# Side-chain swaps in a minibinder against an HTH cro/C1-type domain

The target was a bacterial HTH cro/C1-type domain-containing protein.

Target sequence: MIRQPENFPEQVKEVRRQLGLSQEELAHALGVSFATVNRWENGKTMPSKLAQRQFVSFCMDKNIDPTTGTGKP

Starting binder sequence: SESILDKIEKLEDEIGDKFDKAFEKIVKSGSKEALEKAVEESYKLINELAGEVESPEAKAEFKEMKNMFGIFVKELKKLLAKVSQ

Predicted structure:
């Protein structure tokens, strides 16, 4: 079960920070447009259930916890 | 009466629900078959909607959904191959 992410905009930013990706690079990796990632990070739109599932799958593949909010070198 | 953009959004949510149920079945029964069925059913629904996608805005949204789903399926198959137990 994927639950609705509580702080999705910050999770997206954290994933980009951990991987060193621009919004455009993350969008390419997820299969969405730059505009979609930008709207997610700015809290303009909520992700669909498919988008949430894809984001979780991406994080699992990269061994990333998007909820940490900590910069680990 | 329902716009095509609304139908695309509903399809994305329906696909997400299918995979939520499929993963639940895997946890309960250990069978990977539920995931393969969810993939097949999702592509069927996507193909059924394709004929209604006409405007440039709808085409862009539909293309994005298909691209995202294709990547999701590719990553899922890769993960399943790694845990072939």
């Amino acid at each position: 079960m994927i639950r609705q992410p509580e702080n999705f905009p910050e999770q997206v930013k954290e994933v980009r920070r951990q991987l060193g990706l621009s919004q455009e690079e993350l969008a390419h990796a997820l299969g969405v447009s730059f505009a979609t990632v930008n709207r997610w990070e700015n809290g303009k739109t909520m992700p669909s259930k498919l988008a949430q599932r894809q984001f979780v799958s991406f994080c699992m593949d990269k061994n990333i916890d998007p909820t940490t909010g900590t910069g680990k070198p | 009466s329902e716009s095509i953009l609304d139908k695309i959004e509903k399809l994305e949510d329906e696909i997400g629900d299918k995979f939520d149920k499929a993963f639940e079945k895997i946890v309960k029964s250990g069978s990977k078959e539920a995931l393969e069925k969810a993939v097949e059913e999702s592509y069927k629904l996507i193909n059924e909607l394709a004929g209604e996608v006409e405007s440039p805005e709808a085409k862009a949204e539909f293309k994005e959904m298909k691209n995202m789903f294709g990547i999701f399926v590719k990553e899922l198959k890769k993960l399943l191959a790694k845990v072939s137990q």

All structures, and every shift in binding described here, were predicted by computation and never checked by experiment.

## The helix faces around target R53, L50 and G31

The starting binder served as the first template, the best design so far on which each swap was made. The first design carried D20→G in helix 1, removing an aspartate that formed a salt bridge with target R53 and a hydrogen bond to the backbone of target I2. It ranked far worse, and the model could not place the binder reliably. Losing the negative charge beside the arginine probably mattered, and glycine may also have loosened the helix.

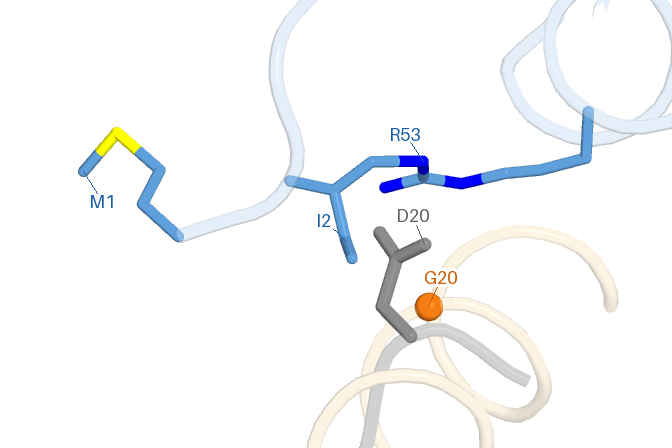
D20→G near target M1, I2 and R53, with the old side chain in gray, the new residue in orange and target residues in blue. Here and below, any dashes link polar atoms that lie close in one sampled model; the discussion ignores those that don't recur across predictions.

In helix 3, F69→W enlarged a ring that rested against target L50. By the model, this design was far less likely to bind. The tryptophan only grazed L50, and binder K78 lost its salt bridge with target D61. The larger ring apparently fitted poorly and disturbed how the helix lay.

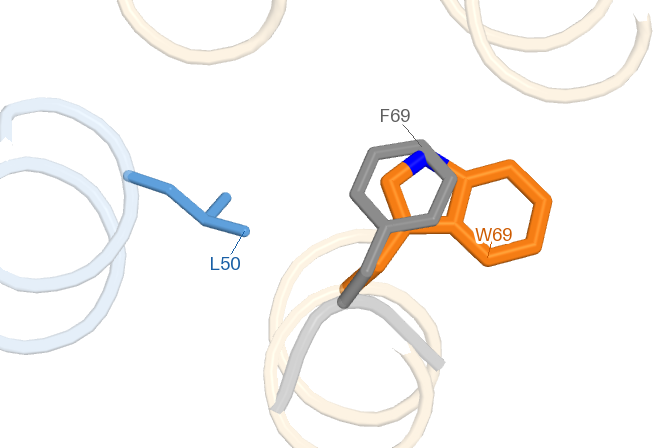
F69→W beside target L50.

The swap N67→D altered an asparagine that lay against target G31 and hydrogen-bonded to its backbone. The design ranked worse. The aspartate hardly reached G31 and made no hydrogen bond, plausibly because a carboxylate, unlike an amide, cannot donate one to a backbone carbonyl.

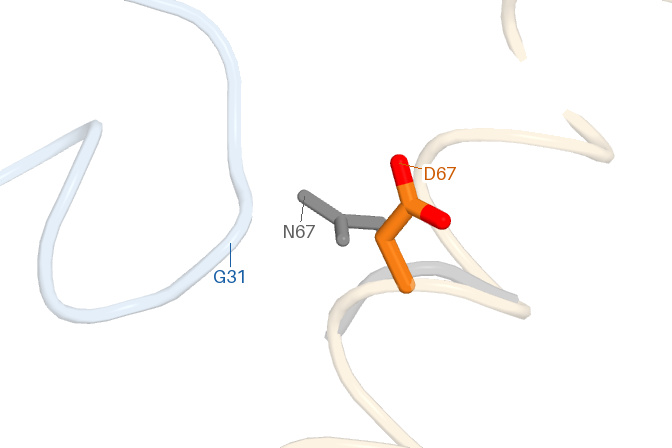
N67→D beside target G31.

At the same position, N67→K put a long, positive side chain in place of the amide bonded to target G31. This also ranked below the template. The lysine stayed against G31 without the hydrogen bond, and binder E64 lost its bonds to the backbone and side chain of target S33. The short amide seemed better suited to keeping this target loop aligned with the helix.

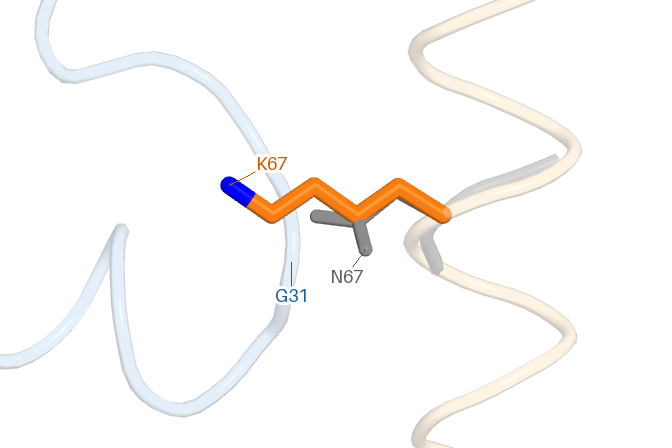
N67→K beside target G31.

In helix 1, E24→W replaced a glutamate that only brushed target M1. The model judged binding less likely. The tryptophan found no lasting partner, and neighbouring binder F23 came away from target R53, so the added bulk seems to have cost a contact without supplying one.

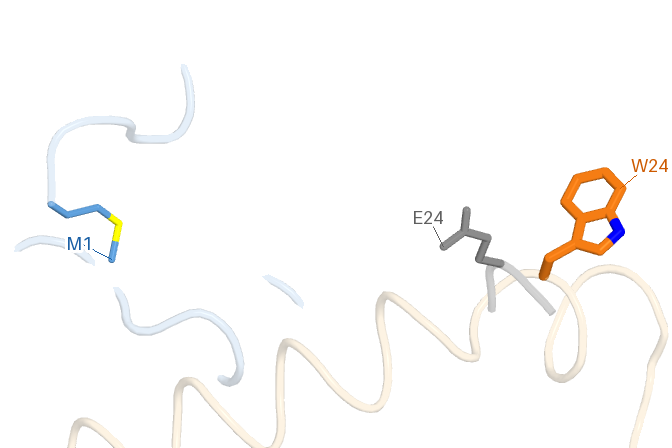
E24→W near target M1.

The next design combined E9→F/I15→L/Y43→K. Binder I15 sat against target L50, whereas E9 in helix 1 and Y43 in helix 2 had no consistent contact with the target. The combination ranked far worse. No dependable binding arrangement emerged, so contacts could not explain the result. A changed shape beside L50 or a destabilized helical bundle was conceivable, but no single swap could be blamed.

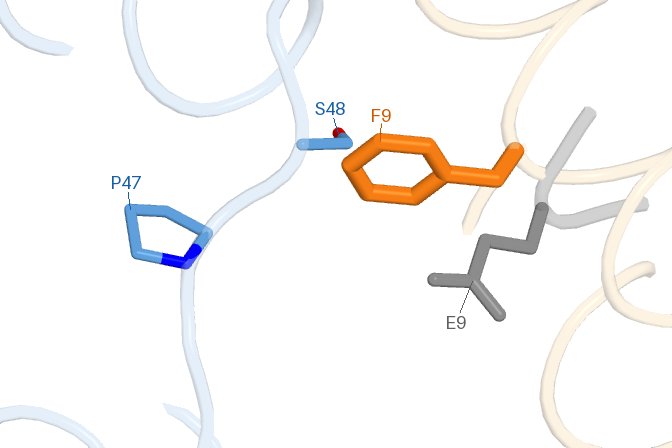
E9→F, one of the three swaps, near target P47 and S48.

With F72→D, a small acid replaced the helix 3 ring that lay across target R53, Q54 and S57. The design ranked worse. The binder settled in a shifted position, with D72 touching target L50 and forming a salt bridge with R53. Binder D13 gained contact with target S48, and binder E61 paired with target R39, but binder F23, N67 and F69 lost their packing against target R53, G31 and L50, respectively. The new charge pairs apparently did not make up for the lost packing.

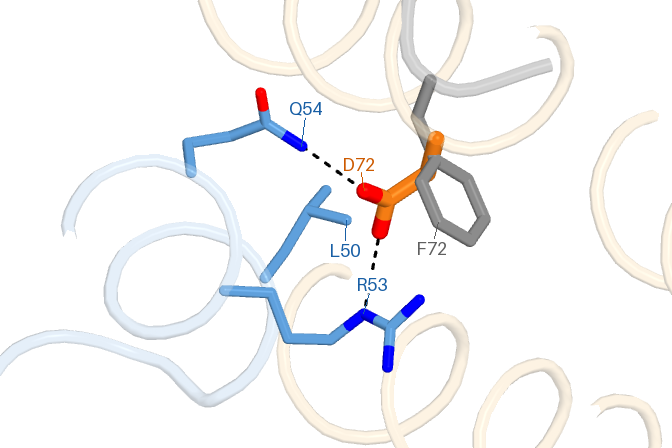
F72→D with target L50, R53 and Q54, the old binder overlaid on the new pose.

## The target segment from M46 to L50 and the edge at D61

Three helix 1 swaps, E9→F/E12→M/D13→N, were made together. Binder E9 had no regular partner, E12 hydrogen-bonded to target S48 and lay against S48 and L50, and D13 touched target K49 and bonded to its backbone. By the model, the result was less likely to bind. F9 covered target M46, P47 and S48, and N13 kept the aspartate's contacts. M12 retained the packing and made a backbone-to-backbone hydrogen bond with L50, but the bond to S48 disappeared, as did the contact of binder F23 with target R53. Those losses may have outweighed the gains, although the swaps were not tested separately.

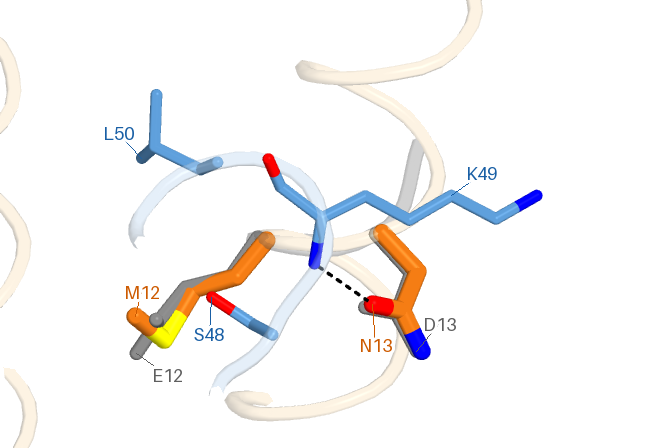
E12→M and D13→N with target S48, K49 and L50.

The swap G16→E added a side chain where helix 1 passed target K49 and L50 with only faint contact. This design ranked far below the template, and no trustworthy complex was predicted. Although nearby positive residues might seem to invite an acid, the glycine probably left room for a close approach that glutamate obstructed.

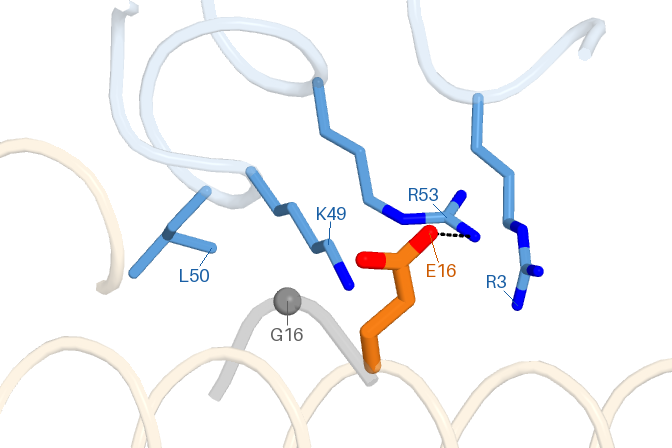
G16→E among target R3, K49, L50 and R53.

In E9→F/D13→N/E75→K, the swaps at the unengaged E9 and at D13, which bonded to the backbone of target K49, were joined by one in helix 3. There, binder E75 sat close to the like charge of target D61. The design ranked better and became the template. F9 lay against target P47 and S48, N13 kept the backbone bond, and K75 lightly touched target S57, F58 and D61. Relief of charge repulsion and new aromatic packing were both plausible contributors. The contrast with the earlier design containing F9 and N13 suggested that keeping E12, introducing K75, or both made the difference.

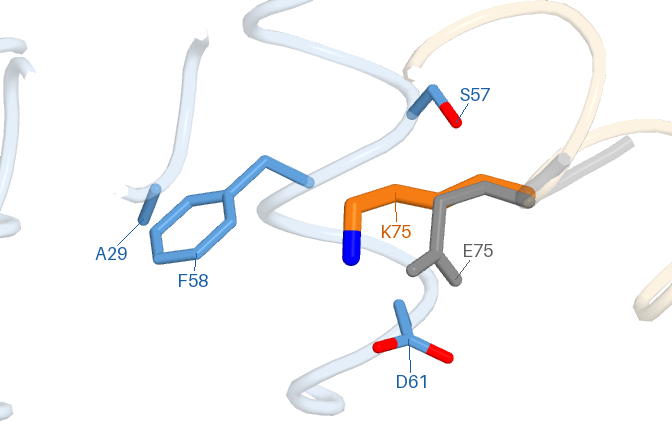
E75→K with target A29, S57, F58 and D61.

## Helix 3 against target V32, L50 and Q54

The new template received F23→E/E52→Q/M68→I. Binder F23 had leaned on target R53, E52 in helix 2 had no stable target contact, and M68 had nestled among target V32, L50, A51 and Q54. The model rated this design far less likely to bind. E23 formed a salt bridge with R53, Q52 remained unengaged, and I68 kept the methionine's partners except A51. Binder F19, E64 and K75 gained contacts with target L50, T36 and S57, respectively, while binder E12 and F69 lost packing against L50, and binder N67 against target G31. A salt bridge may have been a poor substitute for the ring at position 23, but the combined swaps left the cause uncertain.

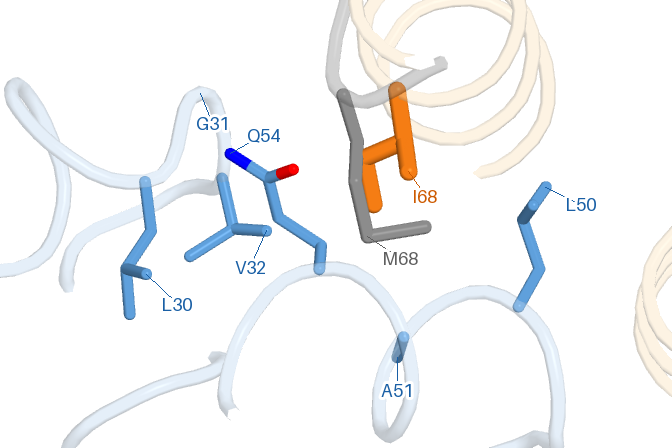
M68→I, one of the three swaps, with target L30, G31, V32, L50, A51 and Q54.

The single swap F72→L exchanged the ring, which in this template touched target R53 and S57, for a smaller nonpolar group. It ranked better and was carried forward. The leucine fitted against target L50, R53 and Q54, and binder E64 gained packing against target T36, although binder N67 lost its bond to target G31 and binder F69 left L50. Taken with the aspartate result, this suggested that the site favored a hydrophobic side chain, with leucine matching its shape better than phenylalanine.

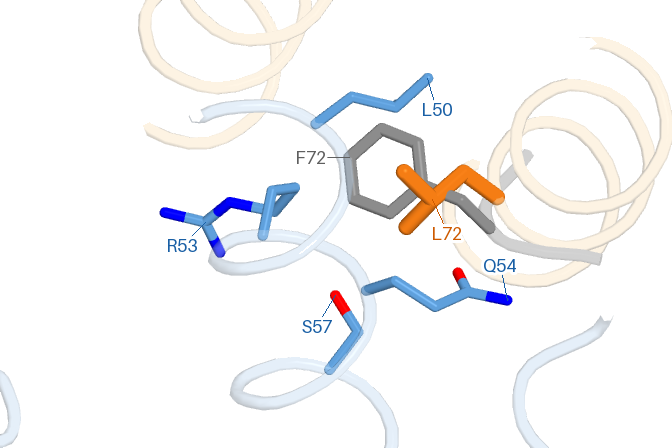
F72→L with target L50, R53, Q54 and S57.

Earlier in helix 3, A60→E placed a charge at a position with no persistent target contact. The ranking was essentially unchanged, and the swap was not kept. The glutamate found no partner either, presumably remaining in solvent.

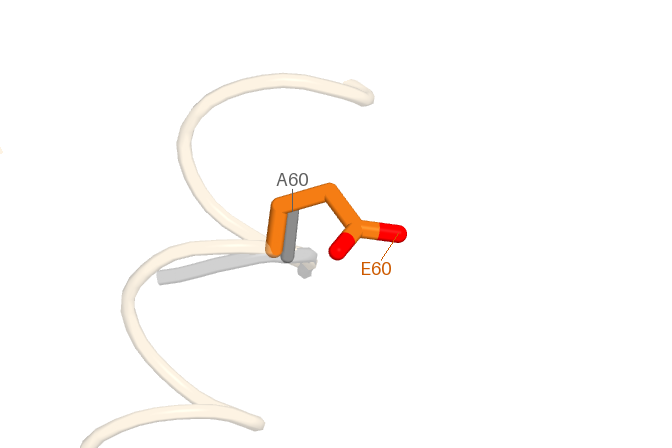
A60→E, with no target residue close enough to be drawn.

The swap I71→L moved the branch point of a side chain that rested on target Q54. By the model, binding was about as likely as before, and the template was retained. The leucine skimmed target A29, L30, G31 and Q54, perhaps trading a firmer contact for lighter ones of similar total worth.

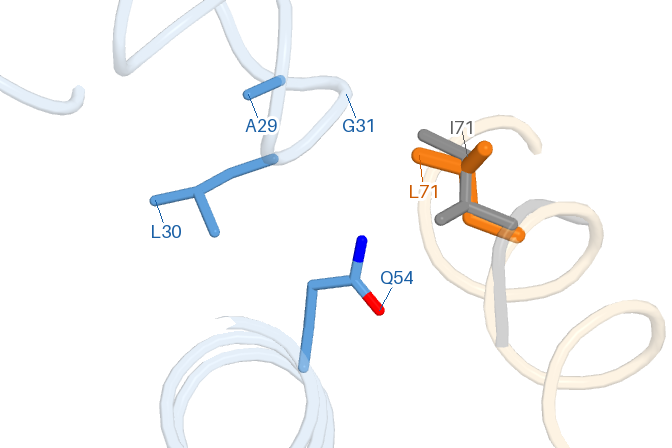
I71→L with target A29, L30, G31 and Q54.

In E64→H, the outgoing glutamate lay against target V32 and T36 and hydrogen-bonded to the S33 backbone and the side chains of S33 and T36. The design ranked worse. Histidine touched V32 and S33 but made none of those bonds. A carboxylate can accept hydrogen bonds from several neighbouring donors at once, an arrangement the ring probably could not reproduce.

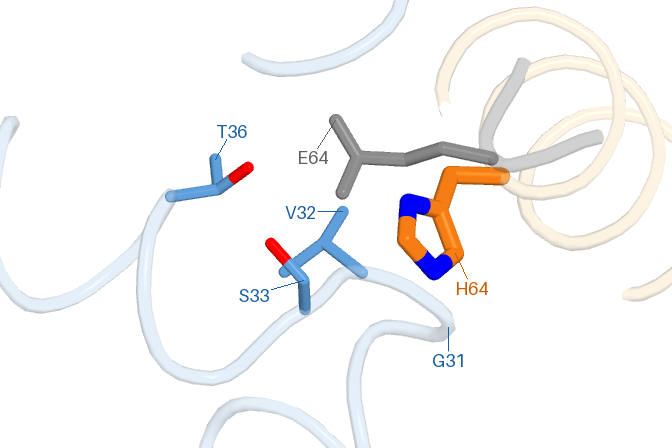
E64→H with target G31, V32, S33 and T36.

## The nonpolar centre and its flanks

The swap D20→E lengthened the helix 1 acid that paired with target R53. This design ranked level with the template and was set aside. The salt bridge persisted, suggesting that an acid of either length could supply what glycine had lacked.

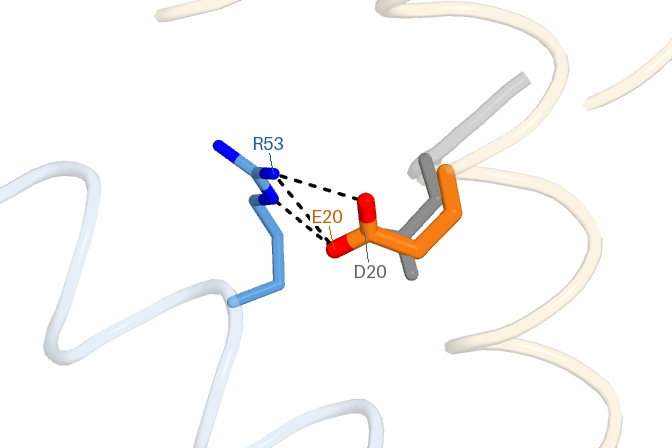
D20→E beside target R53.

Next, M68→I was made alone, replacing a methionine that now touched target V32, L50 and A51. The model found this design more likely to bind, and it became the template. The isoleucine sat against target V32, L50 and Q54. Binder N67 regained its bond to the backbone of target G31, and binder K75 gained hydrogen bonds to target Q54 and S57, while binder I71 lost its packing against Q54. The compact side chain may have let helix 3 seat more favorably. The poor rank of the earlier design containing I68 therefore probably reflected its companion swaps or its different surroundings, which still included F72.

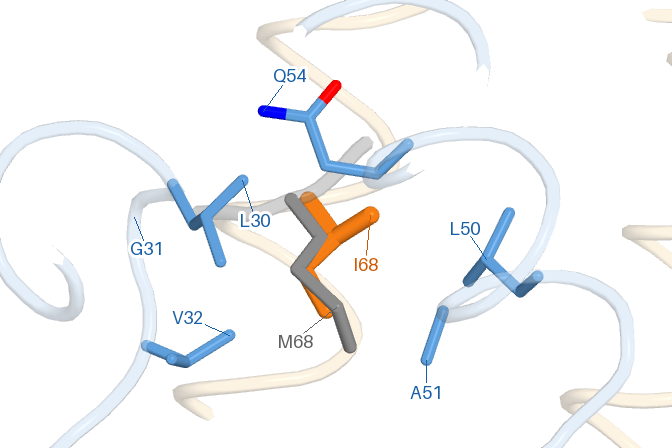
M68→I with target L30, G31, V32, L50, A51 and Q54.

On this template, A60→E was repeated, the alanine still lacking any steady partner. The design again ranked about the same, and alanine was retained. The glutamate stayed unengaged, consistent with a position outside the interface.

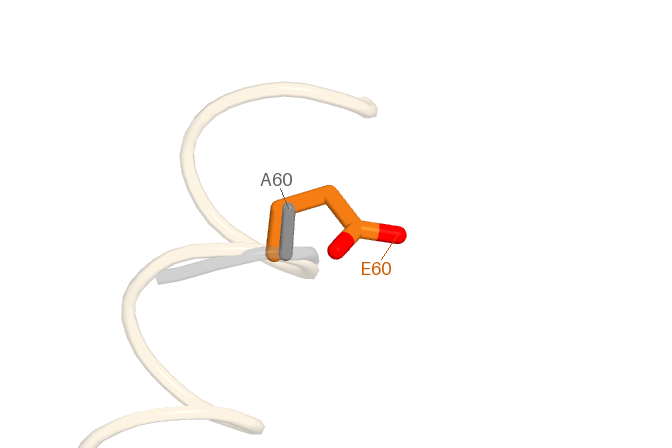
A60→E, with no target residue within drawing distance.

In helix 1, D17→E extended an aspartate that lay against target K49 and formed a salt bridge with it. By the model, the design was neither appreciably more nor less likely to bind, so the template stood. Glutamate preserved both interactions, probably because the flexible lysine could accommodate either length.

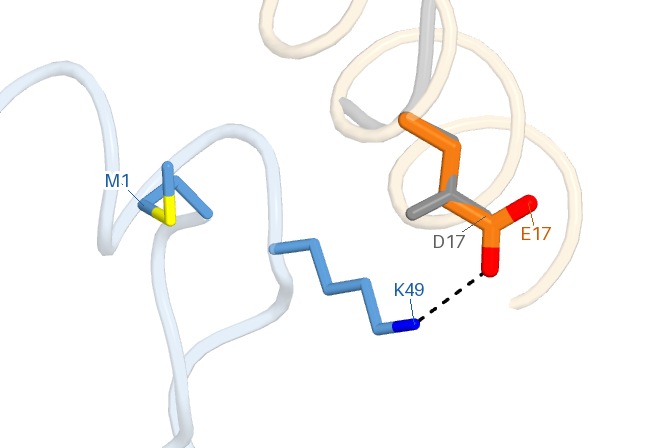
D17→E with target M1 and K49.

## The interface as a whole

The best design carried E9→F/D13→N/M68→I/F72→L/E75→K. It ranked far better than the starting binder, and its interface was predicted with confidence.

Final binder sequence: SESILDKIFKLENEIGDKFDKAFEKIVKSGSKEALEKAVEESYKLINELAGEVESPEAKAEFKEMKNIFGILVKKLKKLLAKVSQ

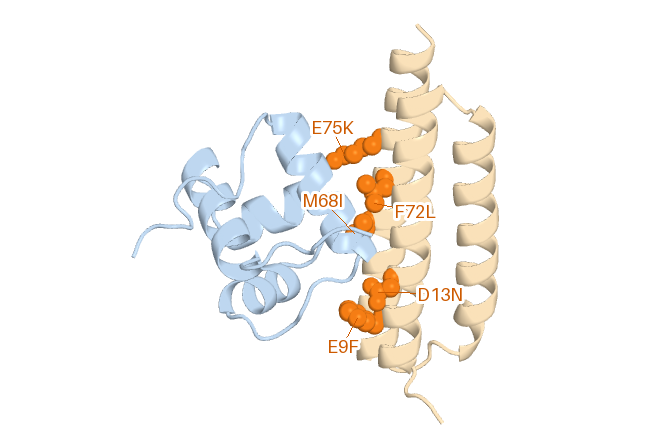
The final complex, with the target in pale blue, the binder in pale orange and side chains that differ from the start as orange spheres.

The predictions favored a nonpolar centre of moderate bulk, with binder I68 and L72 against the target surface formed by V32, L50, R53 and Q54. Binder I15 and F23 added packing against L50 and R53, though neither was changed alone. Around this centre, the model preferred a glutamate at binder position 64 for target S33 and T36, an asparagine at 67 for the backbone of target G31, and acids of either length at 17 and 20 for target K49 and R53. At the edges, binder F9, N13 and K75 were favored as a group, with binder E12 still bonded to target S48. In the final complex, K75 formed a salt bridge with target D61, where a like charge had once stood.

The predictions disfavored glutamate in place of binder G16, glycine at 20, tryptophan at 24 or 69, aspartate at 72, and swaps that removed the hydrogen bonds at 64 or 67. New salt bridges did not rescue designs that gave up nonpolar packing. Overall, the model favored side chains that fitted the central patch closely while leaving the surrounding hydrogen bonds and charge pairs intact.